Side-chain edits to a minibinder for a Thermus HEPN domain protein

A loop tyrosine marked one end of the binding site on the target, a HEPN domain-containing protein from Thermus. The site also took in a hydrophobic patch around a valine, a histidine-bearing loop and several acidic side chains. All structures here were computer models, and all binding outcomes were predicted from them rather than measured.

Target sequence: MRGEAERWLRRALEDLDAAFSLEASRHPDVLAFLAQQAVEKALKAVWVQLGLLPPRTHDLAYLWEEVEDKVKASLNPDHLDFLTRFGVQARYPDLEVLPEEAREALSLAQVLVAELRRWLHDR

Starting binder, 80 residues: GIVDFLRVLFRGNFSKDEQVELFRQEAVREGKGAEFEAIVAKARANESLSPWKKFRRIMRRFYFLVLGLDADEYGFPDDQ

This is the structural model for those sequences.
Amino acid sequence: MRGEAERWLRRALEDLDAAFSLEASRHPDVLAFLAQQAVEKALKAVWVQLGLLPPRTHDLAYLWEEVEDKVKASLNPDHLDFLTRFGVQARYPDLEVLPEEAREALSLAQVLVAELRRWLHDR
Amino acid sequence: GIVDFLRVLFRGNFSKDEQVELFRQEAVREGKGAEFEAIVAKARANESLSPWKKFRRIMRRFYFLVLGLDADEYGFPDDQ
Repeated sequence: MRGEAERWLRRALEDLDAAFSLEASRHPDVLAFLAQQAVEKALKAVWVQLGLLPPRTHDLAYLWEEVEDKVKASLNPDHLDFLTRFGVQARYPDLEVLPEEAREALSLAQVLVAELRRWLHDR
Repeated sequence: GIVDFLRVLFRGNFSKDEQVELFRQEAVREGKGAEFEAIVAKARANESLSPWKKFRRIMRRFYFLVLGLDADEYGFPDDQ
């Protein structure tokens, strides 16, 4: 694994670990945002591992779509779109994140980061 | 308003076609119906895009057009 890719993955895992430290019933917004950030950083690690410059976008399905042909993993783009919503919601304070949405976001982020980490470790 | 629209969009179990109709209705409310129809037409005319990619293109451009989301943050590469 390339050194810069390893740094992106480490930051992704730190966000995921922080998300695990939160209670969805108490901090659903922050939890869901950290879940989105973890997947974003893991996807950017893949871009860097491939020798590509990751774009500044927070659109997770876009990040995956552009490299999926080069990665031996299968990510569901509907899950990526679901996670991306929490970045959009952050711009609208009156649109609250529900505890169940935060729990689902964390569950999806765990699976998605694990899939990307597995591919990265095989490099 | 926008918050109520997003609440409906995100928490409903809408098909892709239903979501495009919701986008259209919100674009019309914001006075951007013609711009939205141009987005849809351009995406549908692109024979290199799968149906899923056509939907995603419409969705991302709706976010830019109607929600004002930063193209650099939630946008897409410039289209030709």

At the start, the binder's first helix lay against target V88, Y92 and L95. Its fourth helix faced target D59, E65 and D81, and the loop after it ran along target T57 and H58. Each trial edited the running best, initially this design.

Trial 1 made R56Y in the fourth helix, where the arginine formed salt bridges with target D59, E65 and D81 and touched A61. The predicted result was parity with the running best. The tyrosine lay against target P77 and D81 and hydrogen-bonded to D78 and the P77 backbone, while binder M59 settled against target D81. These contacts may have offset the lost charge pairs.

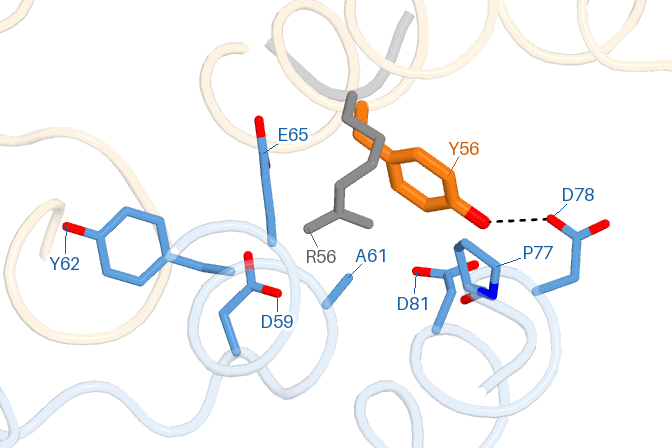
Binder R56Y, with the old side chain in gray, the new one in orange, and target residues including D59, E65, P77, D78 and D81 in blue. The close-ups each come from a single predicted structure, whose polar contacts are dashed; some don't hold up in repeat predictions, and the text doesn't count them.

Trial 2 made D72W at a loop position that only grazed target R56 and T57. Incorporating it was not expected to alter affinity. The tryptophan rested on target R56, but binder Y74 lost its hydrogen bond to the target G87 backbone, possibly an even trade.

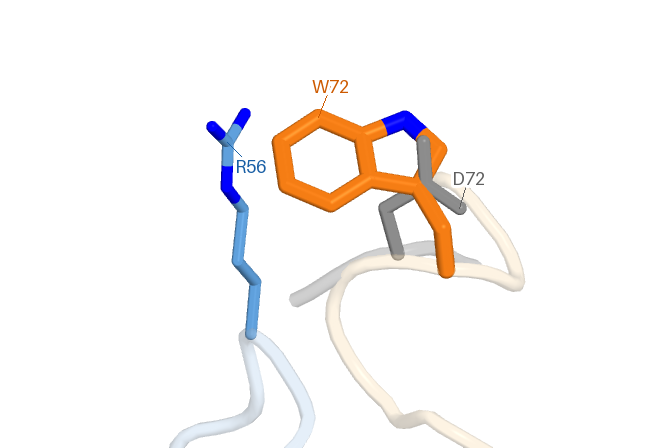
Binder D72W beside target R56.

Trial 3 combined F14L+R56K+M59Q. Binder F14 had no lasting target contact, R56 held its acidic partners, and M59 brushed target D81. This variant was predicted to bind better and became the running best. The lysine kept salt bridges to target D59 and D81 but not E65, while binder L14 and Q59 added no contacts. The contacts did not explain the gain, and no single edit could be credited.

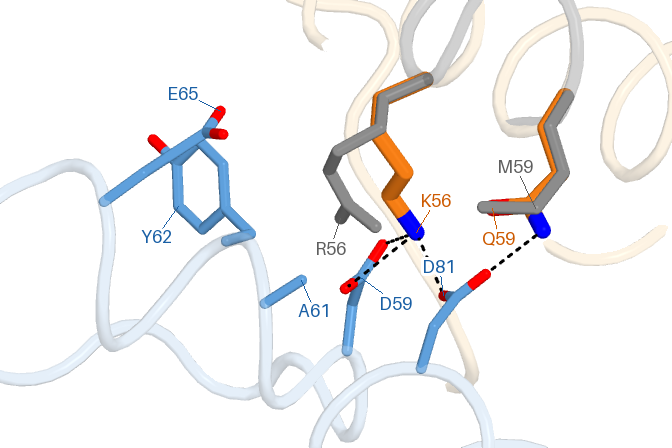
Binder R56K and M59Q with target D59, A61, Y62, E65 and D81.

Trial 4 made R60F+A71L+G75K. Binder R60 paired with target D59 and E65 and lay against Y62; the other two positions had little or no contact. The variant likely ranked alongside the running best. The phenylalanine touched target D59 and Y62, the leucine met target R56 through packing and a backbone hydrogen bond, and binder R57 took over the pairing with target E65. Together these may have compensated for the missing arginine.

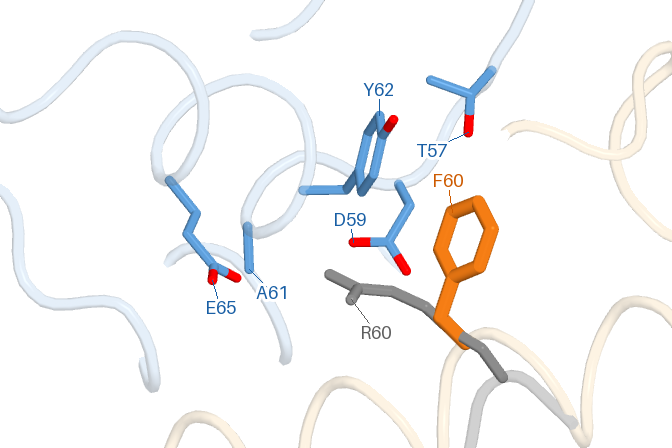
Binder R60F with target T57, D59, A61, Y62 and E65.

Trial 5 made I2V, shortening a first-helix side chain that rested on target Y92. The edit was predicted to leave binding unchanged. Valine reached the same ring, suggesting that isoleucine's extra carbon contributed little.

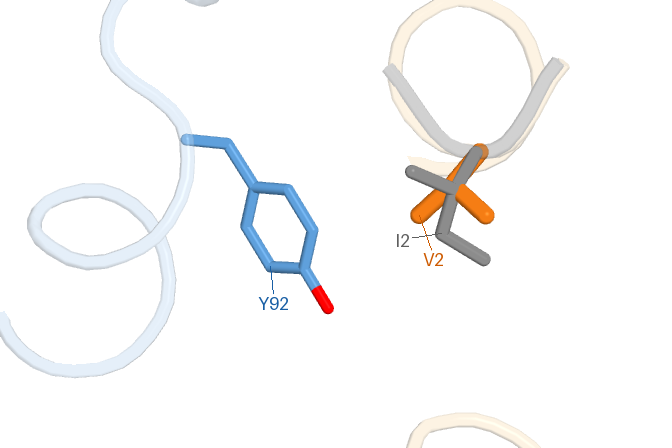
Binder I2V beside target Y92.

Trial 6 made K56R+Q59M+P77A. Binder K56 paired with target D59 and D81, binder Q59 skimmed that same D81, and binder P77 had no stable contact. In the models, the set appeared detrimental to binding. The restored arginine turned to target A61 and E65, leaving the lysine's partners behind. That shift may have mattered, although removing the proline could also have loosened the binder's loop.

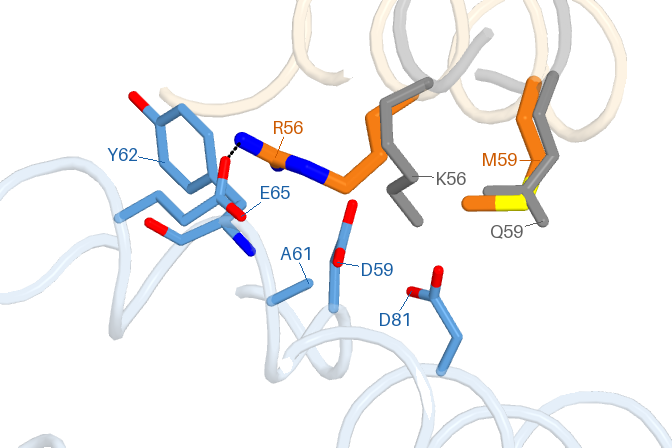
Binder K56R and Q59M with target D59, A61, Y62, E65 and D81.

Trial 7 made R60M alone, replacing the arginine that bridged target D59 and E65 and touched Y62. The computed result was a large loss relative to the running best. The binder could no longer be placed reliably on the target. Methionine offered neither a charge for the acids nor a ring for target Y62, and it lacked the companion edits that phenylalanine had in trial 4, any of which might explain the difference.

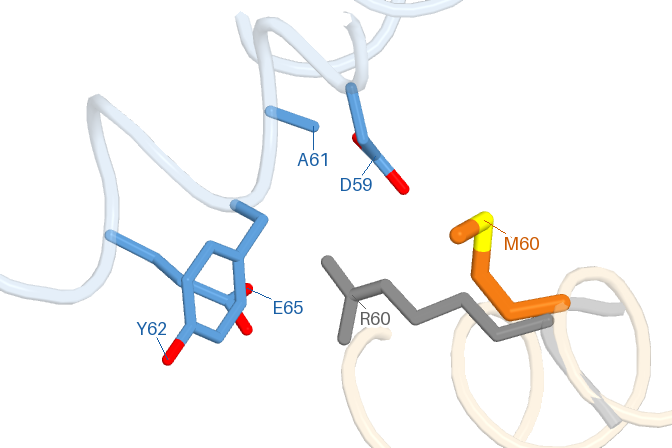
Binder R60M, laid onto the earlier design's pose, with target D59, A61, Y62 and E65.

Trial 8 made L6R+R60Q. Binder L6 sat against target Y92 and L95, and binder R60 held target D59 and E65. Incorporating the pair was expected to reduce affinity sharply, and no dependable bound arrangement emerged. Putting a charge into a hydrophobic contact and taking one away from an acidic patch were both plausible causes.

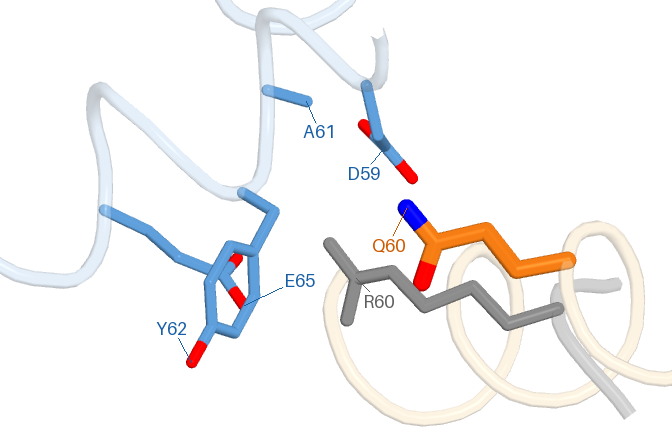
Binder R60Q, laid onto the earlier design's pose, with target D59, A61, Y62 and E65.

Trial 9 made K56Y, replacing the lysine paired with target D59 and D81. The edit was predicted to make the design bind better, and it was carried forward. The tyrosine fitted against target A61, P77 and D81 and hydrogen-bonded to D78. Binder W52 gained contact with target W64 and E68, and binder K53 with target E65, suggesting a closer fit of the helix. Tyrosine had only matched arginine in trial 1, so its advantage probably depended on the residue it replaced or on the L14 and Q59 now in the binder.

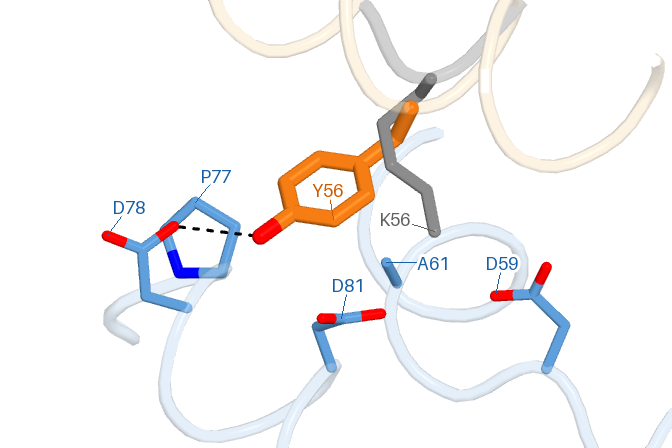
Binder K56Y with target D59, A61, P77, D78 and D81.

Trial 10 made N46D+F64V, in a loop and the fourth helix respectively. Neither old residue had a lasting target contact. The variant likely ranked far above the running best, and it took that place. The new residues also stayed off the target, but elsewhere binder Q19 hydrogen-bonded to target R85, binder D72 paired with target R56, and binder F76 met target Y62. Binder F10 and W52 lost touch with target L95 and W64, respectively. An adjustment within the binder's fold may have been responsible, though the two edits were never separated.

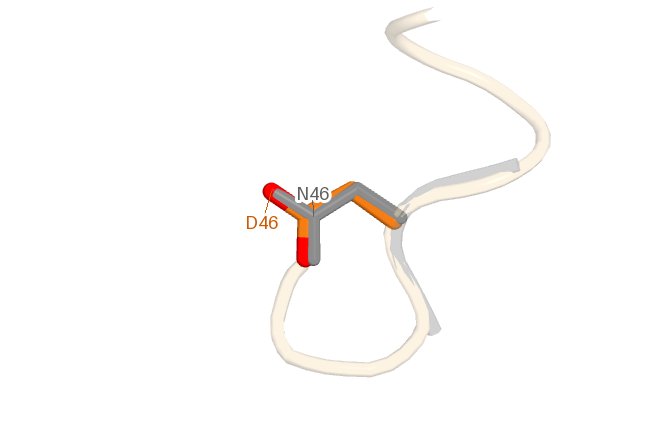
Binder N46D, with no target residue near enough to draw.

Trial 11 made I2V+F10W. Binder I2 touched target Y92, while binder F10 lay among target R85, V88 and Q89. The pair was predicted to weaken binding. Tryptophan kept those neighbors and added target L95, but binder R7 came off that leucine and binder Q19 lost its bond to target R85. Since I2V had been neutral earlier, the larger ring was the likelier cause, despite new salt bridges to target E96.

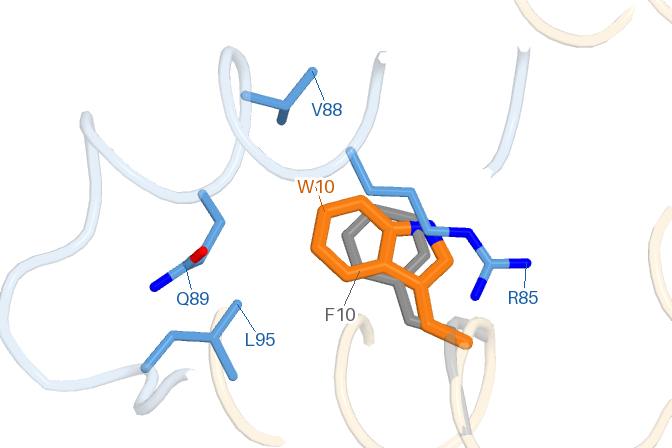
Binder F10W with target R85, V88, Q89 and L95.

Trial 12 made V3N+L49N+Y63V. Binder V3 touched target D94 and L95, binder Y63 touched target V88, and binder L49 had no regular partner on the target. The combination appeared severely detrimental to modeled binding, and the binder's placement became uncertain. Lost hydrophobic contact at either helix, or a disturbed fold, could have been responsible.

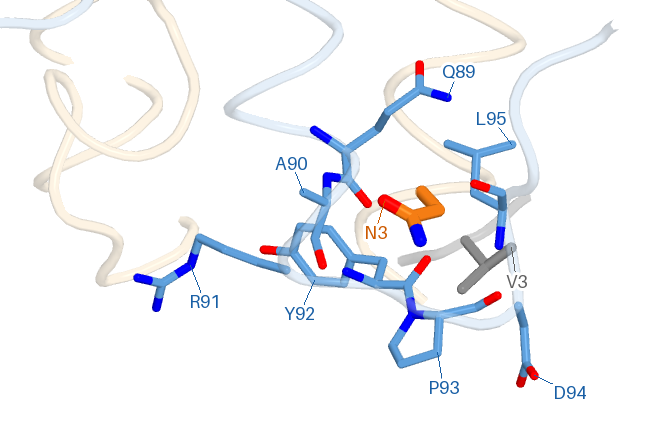
Binder V3N, laid onto the earlier design's pose, with target residues Q89 through L95.

Trial 13 made R60W+Y63K+Y74R. Binder R60 bridged target D59 and E65, and binder Y63 covered target V88. Binder Y74 nestled among target H58, T84, G87 and V88, hydrogen-bonding to the G87 backbone. The predicted result was a large loss relative to the running best. The tryptophan lay on target D59 and Y62 and the lysine paired with D59, but the new arginine left the tyrosine's niche for the target L53 backbone. Removing both rings from around target V88 probably contributed.

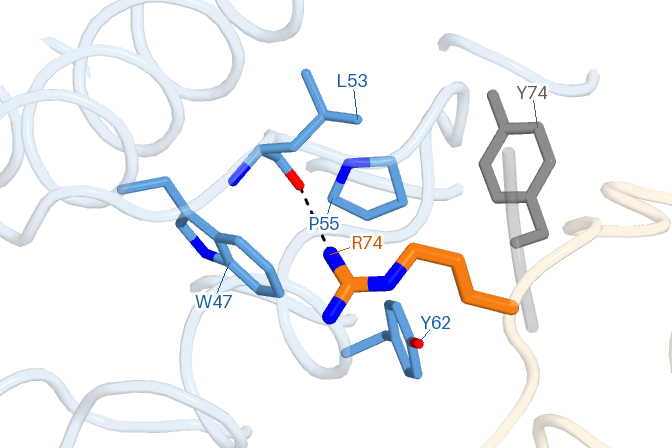
Binder Y74R, with the old binder laid onto the new pose, near target W47, L53, P55 and Y62.

Trial 14 made L9F+R57K+E73D. Binder L9 and R57 lightly touched target R85 and E65, respectively, and the backbone of binder E73 hydrogen-bonded to target T57 and H58. Incorporating these edits was expected to reduce affinity. The phenylalanine rested on target R85, the aspartate kept the backbone bonds and added a salt bridge to target R56, and the lysine lost contact. The mostly richer contacts did not account for the decline.

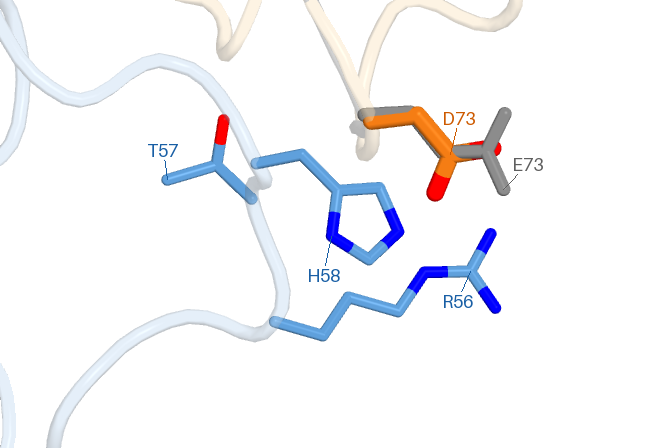
Binder E73D with target R56, T57 and H58.

Trial 15 made L69E+F76Y. Binder L69 lay against target V88 and R91, and binder F76 against target Y62. The variant likely ranked far below the running best. The glutamate held no lasting contact, and the tyrosine moved to target D59 and V88, while binder Y63 came off that valine. A charge probably suited the leucine's hydrophobic seat poorly, letting the loop rearrange, although neither edit was tested alone.

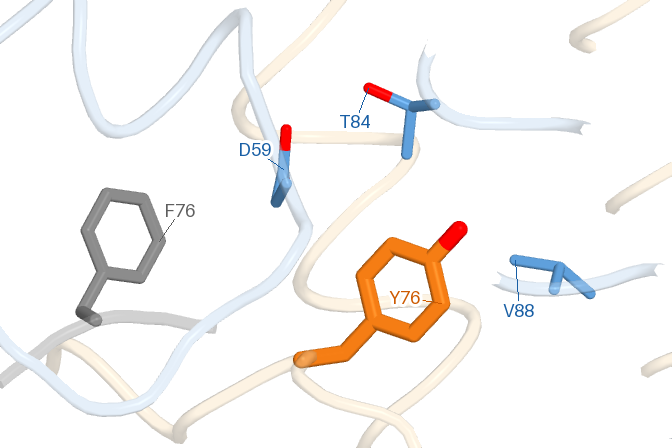
Binder F76Y, with the old binder laid onto the new pose, near target D59, T84 and V88.

Trial 16 made Y63W+L69Q, changing two residues that touched target V88, the leucine also reaching R91. The pair was predicted to weaken binding greatly. Neither replacement stayed in contact, and binder D72 and E73 lost their links to target R56 and T57, respectively. The patch seemed to tolerate the bulkier ring, the polar amide or their combination poorly.

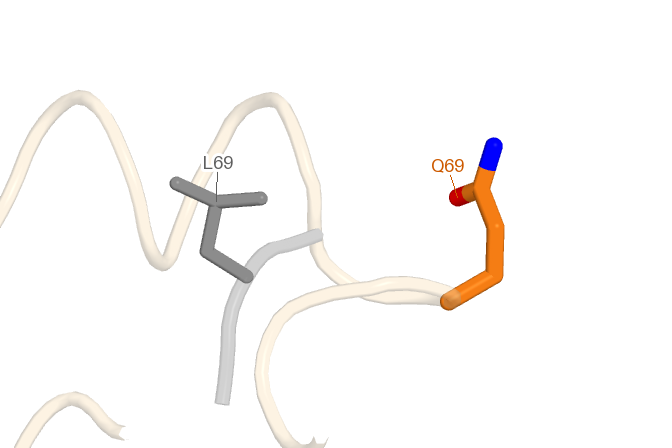
Binder L69Q, with the old binder laid onto the new pose and no target residue near enough to draw.

Trial 17 made E73P+Y74H, at the residues that held the target T57 and H58 loop and filled the niche beside target G87. The edits appeared detrimental to predicted binding. Proline, which has no backbone amide hydrogen to donate, lost the glutamate's backbone bonds. Histidine touched and hydrogen-bonded to target H58 but did not reach T84, G87 or V88. Either change could have loosened the loop's hold.

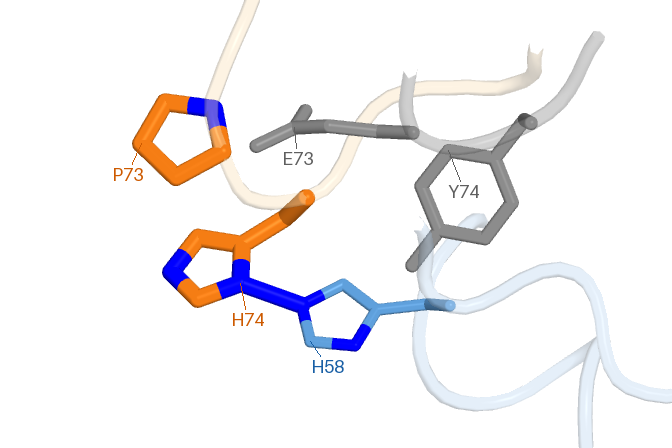
Binder E73P and Y74H, with the old binder laid onto the new pose, beside target H58.

Trial 18 made W52K+Y63M. Binder W52 rested on target E65 and P77, and binder Y63 on target V88. The computed result was a large loss relative to the running best. The lysine only grazed target P77 and found no salt bridge among the nearby acids, and the methionine made no stable contact. Flexible chains apparently could not replace the broad aromatic surface at one or both positions.

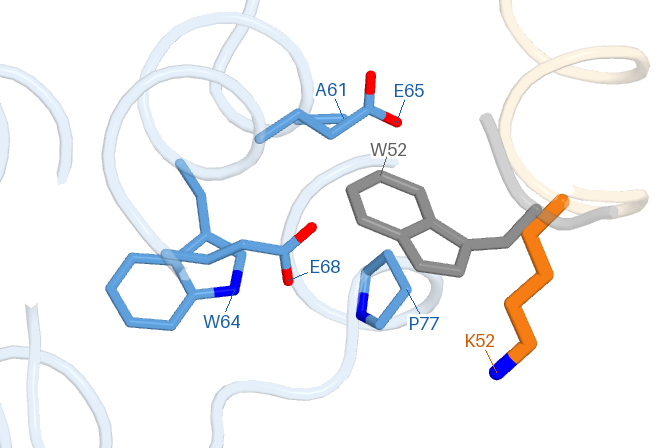
Binder W52K with target A61, W64, E65, E68 and P77.

The best design overall came from trial 10. It carried F14L+N46D+R56Y+M59Q+F64V relative to the start, was predicted to bind far better, and had a confidently modeled interface.

Final binder sequence: GIVDFLRVLFRGNLSKDEQVELFRQEAVREGKGAEFEAIVAKARADESLSPWKKFYRIQRRFYVLVLGLDADEYGFPDDQ

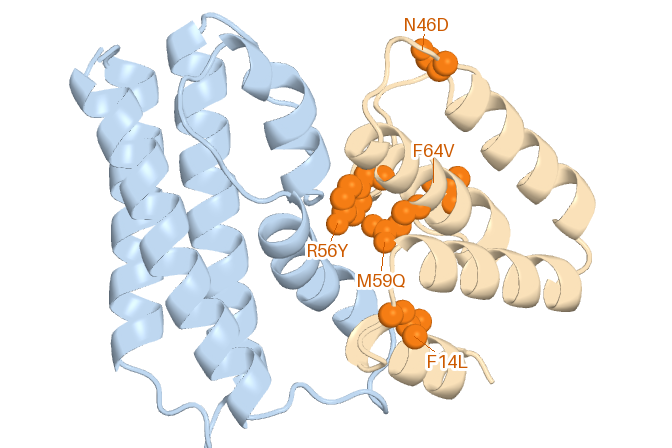
The whole final complex, with the target in pale blue, the binder in pale orange and side chains that differ from the start as orange spheres.

Taken together, the predictions favored hydrophobic cover around target V88, supplied by binder F10, Y63, L69 and Y74, with the last also hydrogen-bonding to the target G87 backbone. They favored aliphatic side chains at binder positions 2, 3 and 6 against target Y92 and L95, and a backbone at binder position 73 able to bond with target T57 and H58. On the acidic side, the preferred arrangement was binder R60 between target D59 and E65, with the rings of binder W52 and Y56 against target P77 and binder Q59 bonded to target D81. Away from the interface, binder D46 and V64 were favored as a pair.

The predictions most directly disfavored methionine in place of binder R60; phenylalanine was tolerated there in a variant that gained other contacts. The remaining cautions rested on combined edits: polar or charged residues at binder positions 3, 6 and 69, tryptophan at 10, lysine at 52, proline at 73, and every tested replacement of binder Y63 or Y74. Extra salt bridges did not reliably improve predicted binding, and the best design kept those hydrophobic and aromatic side chains in place.